The surface that the binder covered on its target, a bacterial four-helix bundle protein, was formed by several helices and the loops beside them. It mixed aliphatic and aromatic side chains with polar groups and several lysines.

Target sequence: MTKSNYDLEKRTTEFSEDMIVFLKTIKKDMINMPLISQLIRSATSIGANYFEANGACSQKDFKNKIAICKKEARETKYWLQLIAKSNPDEKEKCLKFWKEAQELTLIFSKIIITIDKK

The starting design, a helical minibinder of 92 residues: SEEEVEELKEEFAEAIAKLKEVLKNAKEPNEEAAEELADIWSDIVDIAERLVEILEAGGDFTEEDEEFLETLLKYKYFVQELIFRFIIFLTQ

The binder met this surface with its second and third helices. Each candidate was made from the best design so far, called the template, and compared with it. All structures and binding outcomes described here were computed, and none was measured.

The first candidate, S42R, decreased predicted affinity. Ser42, in the binder's second helix, had rested against target Lys118, and with arginine the complex could not be modelled reliably. A long, positive side chain beside a lysine may have brought both crowding and repulsion. The starting design remained the template.

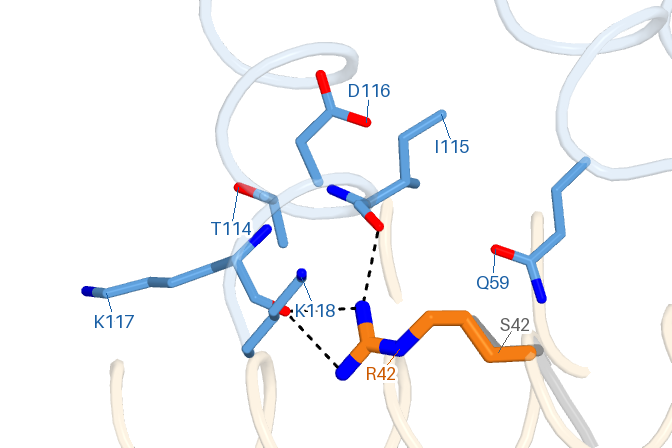
S42R, with the old side chain in gray, the new one in orange, and target residues including Gln59, Lys117 and Lys118 in blue. Each close-up shows one of several predicted models, with close polar atoms joined by dashes; the text goes by what most predictions agree on, which may be fewer bonds.

With A38Q, predicted affinity decreased sharply. Binder Ala38 had lain against target Thr114, whereas the glutamine version had no dependable docked arrangement. Alanine lets helices approach closely, so there was probably too little room for glutamine. Ala38 was kept.

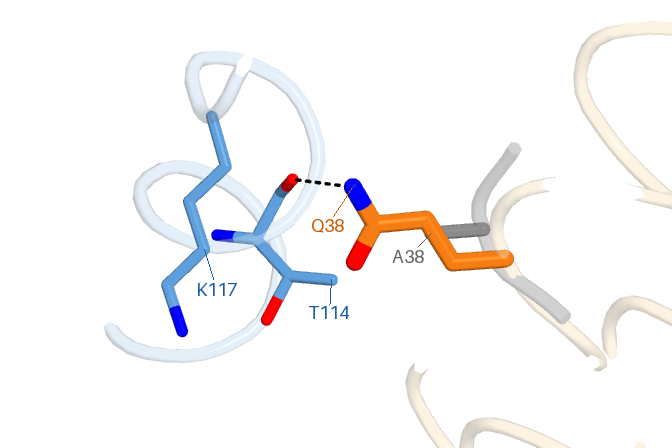
A38Q beside target Thr114 and Lys117.

F84V, in the third helix, increased predicted affinity and gave a new template. Both phenylalanine and valine contacted target Leu8, but now binder Ile88 reached it too. Binder Lys76 traded a hydrogen bond to the backbone of target Ala53 for one to that of Ala56, while binder Asp46 lost its hydrogen bond to target Gln59 and binder Leu73 left target Cys57. These scattered changes suggested that a less bulky hydrophobic residue let the helix settle differently.

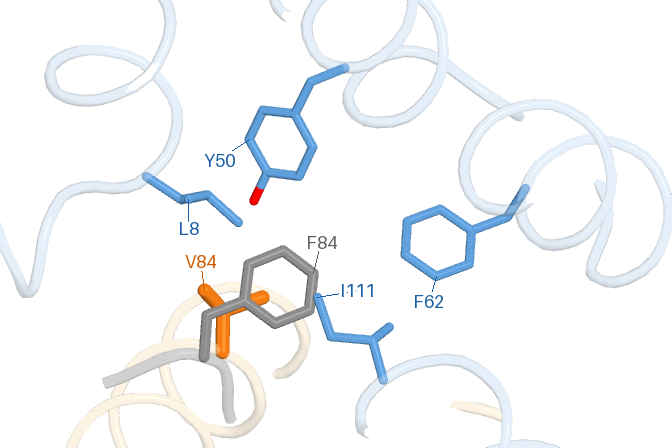
F84V among target Leu8, Tyr50, Phe62 and Ile111.

The pair E31D+Q80V caused a large decrease in predicted affinity and was discarded. In the template, binder Glu31 formed a salt bridge with target Lys110, and binder Gln80 hydrogen-bonded to target Asn54 while leaning on Phe62. The candidate yielded no trustworthy complex. Aspartate has a shorter reach than glutamate, and a valine side chain cannot form hydrogen bonds, so either substitution could have been responsible.

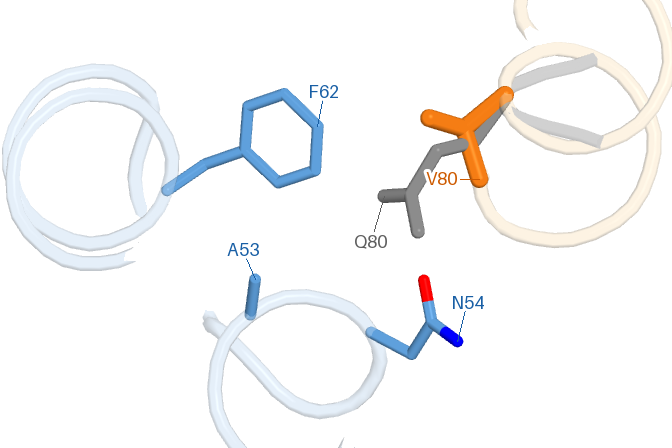
Q80V near target Ala53, Asn54 and Phe62.

Predicted affinity decreased with V84E, so valine stayed. The glutamate still met target Leu8, added contacts with Tyr50 and Ile111, and hydrogen-bonded to Tyr50, although binder Ile88 lost touch with Leu8. The cost of taking a charged group out of water into largely nonpolar surroundings probably outweighed the new interactions.

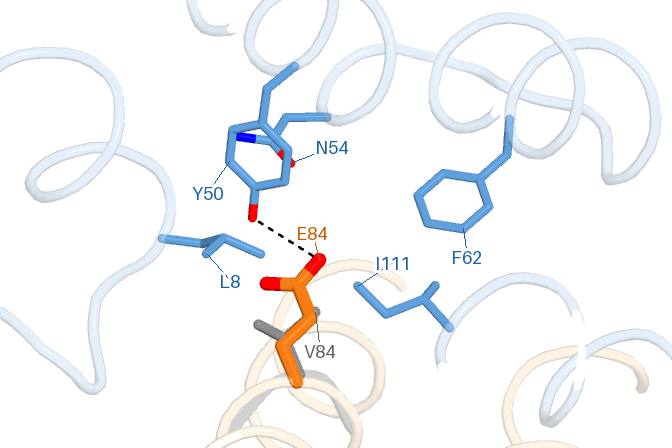
V84E with target Leu8, Tyr50, Asn54, Phe62 and Ile111.

The substitution I87V increased predicted affinity and was carried forward. From the third helix, Ile87 had contacted target Lys110, Ile111 and Thr114. Valine kept Lys110 and Ile111 but exchanged Thr114 for Ile107, which binder Thr91 now also reached. Being one carbon smaller, valine may have allowed this end of the helix to sit closer to target Ile107.

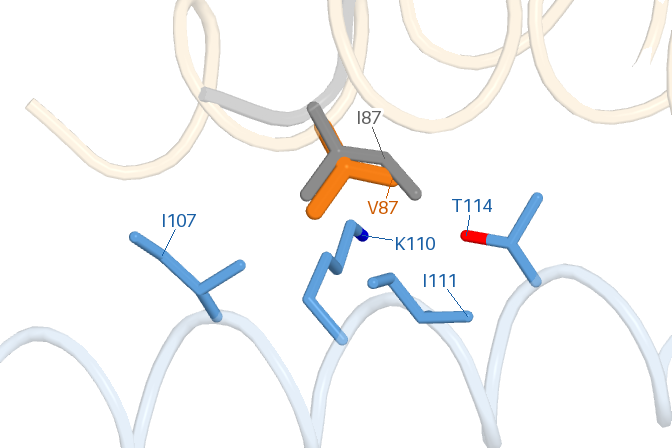
I87V facing target Ile107, Lys110, Ile111 and Thr114.

W41H, in the second helix, greatly decreased predicted affinity. The tryptophan had spanned target Gln59, Phe62 and Ile115, while histidine touched only Gln59, forming a hydrogen bond with it. The backbone of binder Ala38 also bonded to Gln59, and binder Ser42 switched its hydrogen bond from there to target Lys118. In this template, the polar gains apparently did not repay the lost hydrophobic packing, and Trp41 was retained.

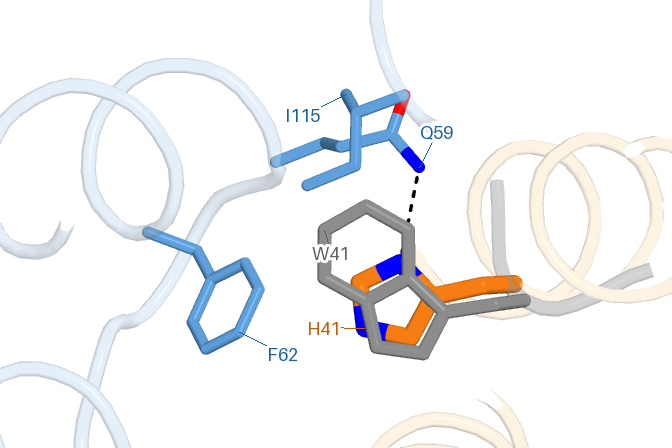
W41H alongside target Gln59, Phe62 and Ile115.

R85Y left predicted affinity essentially unchanged. Arginine and tyrosine each lay against target Tyr6, in a loop near the target's amino terminus. Either side chain can offer a flat face to an aromatic ring, which may be why the exchange mattered so little. The template kept Arg85.

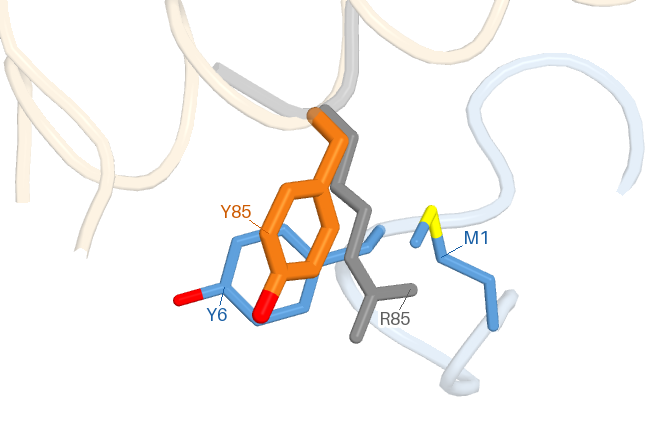
R85Y next to target Met1 and Tyr6.

For V84A, the decrease in predicted affinity was large, and the candidate was dropped. Alanine still touched target Leu8. Binder Leu73 regained target Cys57, binder Tyr77 hydrogen-bonded to target Glu9, and binder Thr91 moved from target Ile107 to Lys110. These contacts did not explain so large a loss. Given the results for phenylalanine and glutamate, the site seemed to prefer a medium-sized nonpolar residue, and alanine probably left it underfilled.

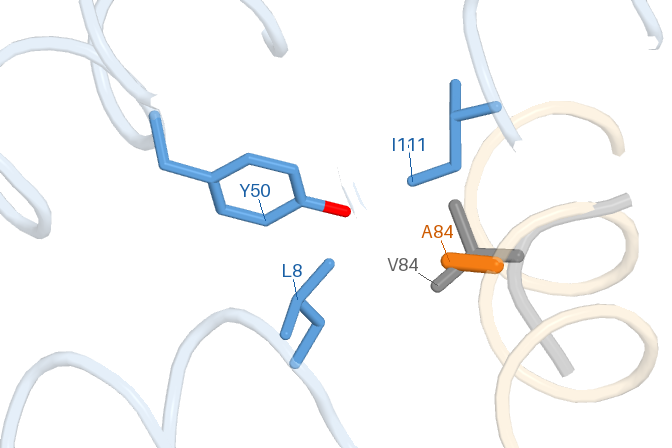
V84A amid target Leu8, Tyr50 and Ile111.

The combination W41H+V45A increased predicted affinity and became the template. Histidine again gave up target Phe62 and Ile115 and hydrogen-bonded to Gln59, as did the backbone of binder Ala38, while binder Ser42 lost its bond to Gln59. One helical turn along, binder Val45 had pressed on target Ser58 and Gln59, whereas alanine only grazed them and Cys57.

Because W41H alone had fared badly on this same template, V45A accounted for the reversal. The similar histidine contacts left the mechanism unclear, though the smaller neighbour may have eased the fit around target Gln59. Whether V45A would have helped beside tryptophan was not tested.

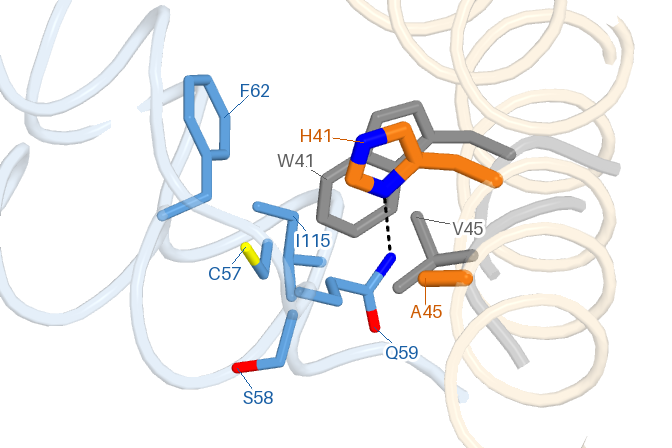
W41H+V45A with target Cys57, Ser58, Gln59, Phe62 and Ile115.

The reversion V87I decreased predicted affinity and was not adopted. Isoleucine kept valine's contacts with target Ile107, Lys110 and Ile111 and added Thr114. The contacts alone therefore did not account for the loss, but the extra bulk may have fitted less comfortably between the helices.

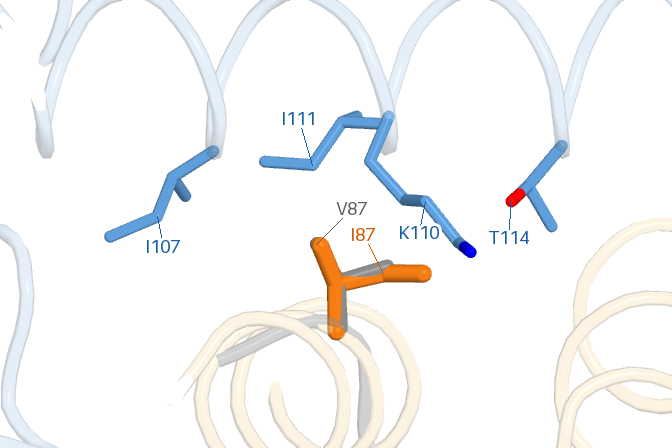
V87I opposite target Ile107, Lys110, Ile111 and Thr114.

Q80H+F89Y produced a steep decrease in predicted affinity, leaving the template as it was. Binder Gln80 had engaged target Asn54 and Phe62, and binder Phe89 had rested on target Tyr6. No convincing binding geometry emerged for the candidate. Histidine might have failed to reproduce glutamine's hydrogen bond to Asn54, or the tyrosine hydroxyl might have been hard to accommodate, and the two effects could not be separated.

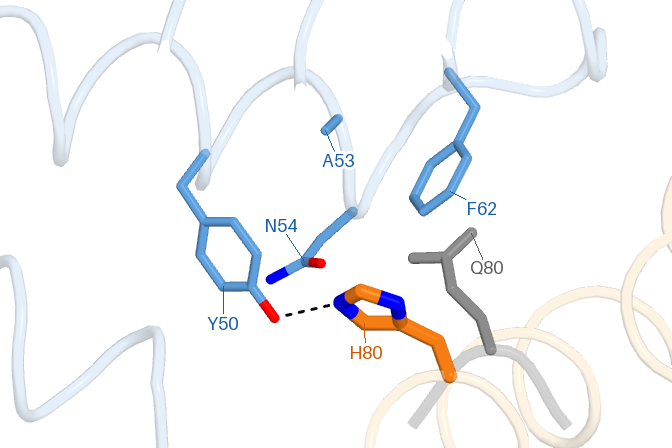
Q80H among target Tyr50, Ala53, Asn54 and Phe62.

An increase in predicted affinity followed I83L, which joined the template. Ile83, in the binder's third helix, had made no consistent contact with the target, and leucine only brushed target Thr114 and Ile115. In the second helix, however, binder Ala38 now reached target Ile115 and binder His41 met target Phe62. Leucine's different branching may have acted indirectly, adjusting how the two binder helices presented their side chains.

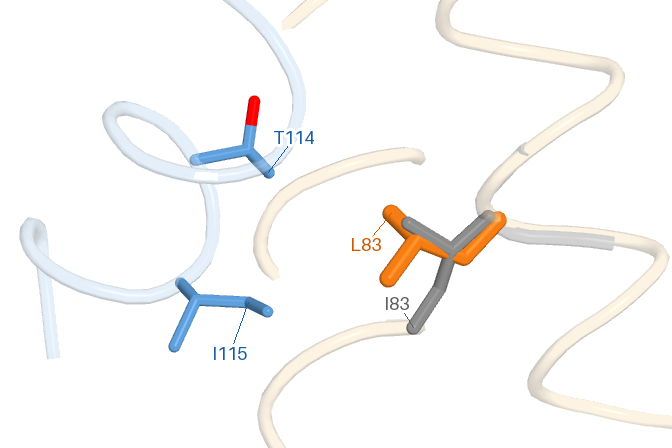
I83L near target Thr114 and Ile115.

I88K decreased predicted affinity by a wide margin. Binder Ile88 had nestled among target Tyr6, Leu8 and Ile107, and the lysine version could not be placed on the target with any certainty. A charged amino group was probably a poor match for this hydrophobic cluster. Isoleucine stayed.

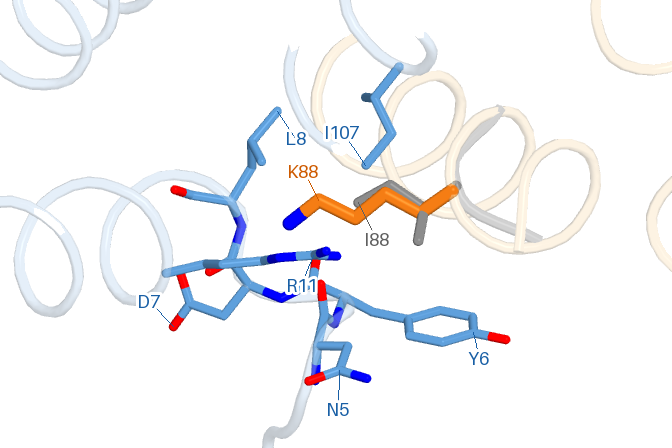
I88K laid onto the earlier design's pose, with target residues including Tyr6, Leu8, Arg11 and Ile107.

With E49H+V87I, predicted affinity decreased, and neither substitution was kept. Binder Glu49 had only skimmed target Ser58, and histidine found no lasting partner. Binder Ile87 gained target Thr114 but lost Ile107, while binder Thr91 slid from target Lys110 to Leu106. V87I had been unfavorable alone and was the likelier cause, although a contribution from E49H could not be excluded.

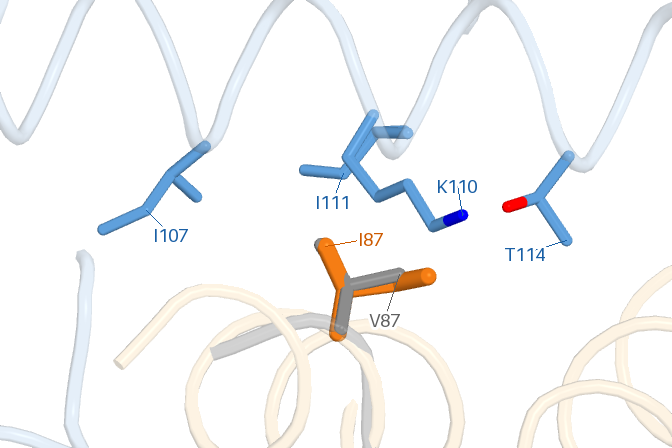
V87I from E49H+V87I, with target Ile107, Lys110, Ile111 and Thr114.

The candidate E70K+V87I decreased predicted affinity and was set aside. Binder position 70 made no persistent contact with the target as either glutamate or lysine. Binder Ile87 again exchanged target Ile107 for Thr114, and binder Thr91 again moved from target Lys110 to Leu106. The repeated pattern pointed to isoleucine, leaving the effect of the charge reversal uncertain.

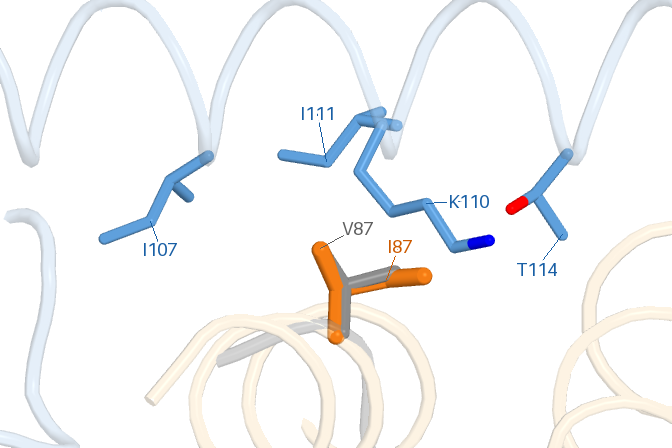
V87I from E70K+V87I, with target Ile107, Lys110, Ile111 and Thr114.

The best design overall was the template obtained with I83L, which carried W41H+V45A+I83L+F84V+I87V. Its predicted affinity had increased greatly over the start, and its interface was modelled with confidence.

Final sequence: SEEEVEELKEEFAEAIAKLKEVLKNAKEPNEEAAEELADIHSDIADIAERLVEILEAGGDFTEEDEEFLETLLKYKYFVQELLVRFVIFLTQ

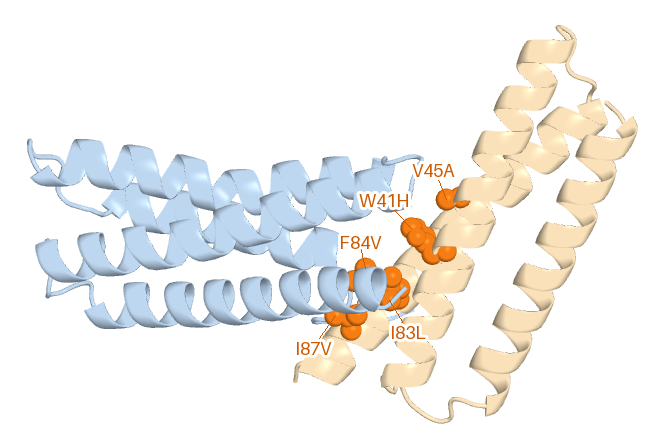
The whole final complex, with the target in pale blue, the binder in pale orange, and the side chains that differ from the start as orange spheres.

Taken together, the predictions favored a binder whose third helix laid carefully sized nonpolar side chains across target Tyr6, Leu8, Ile107 and Ile111. That meant valine at binder positions 84 and 87 and isoleucine at 88, supported by leucine at 83, while position 85 accepted arginine or tyrosine. On the second helix, they favored small residues at 38 and 42, and histidine at 41 facing target Gln59 and Phe62, provided that alanine occupied 45. The best model also retained the hydrogen bond from binder Gln80 to target Asn54 and salt bridges from binder Glu31 and Glu35 to target Lys110 and Lys117, respectively, though their individual worth was not established.

The predictions argued against charge at binder positions 84 and 88, phenylalanine or alanine at 84, isoleucine at 87, long side chains at 38 and 42, and histidine at 41 beside valine at 45. On this surface, they tended to reward side chains of suitable size and polarity over those that simply touched more of the target.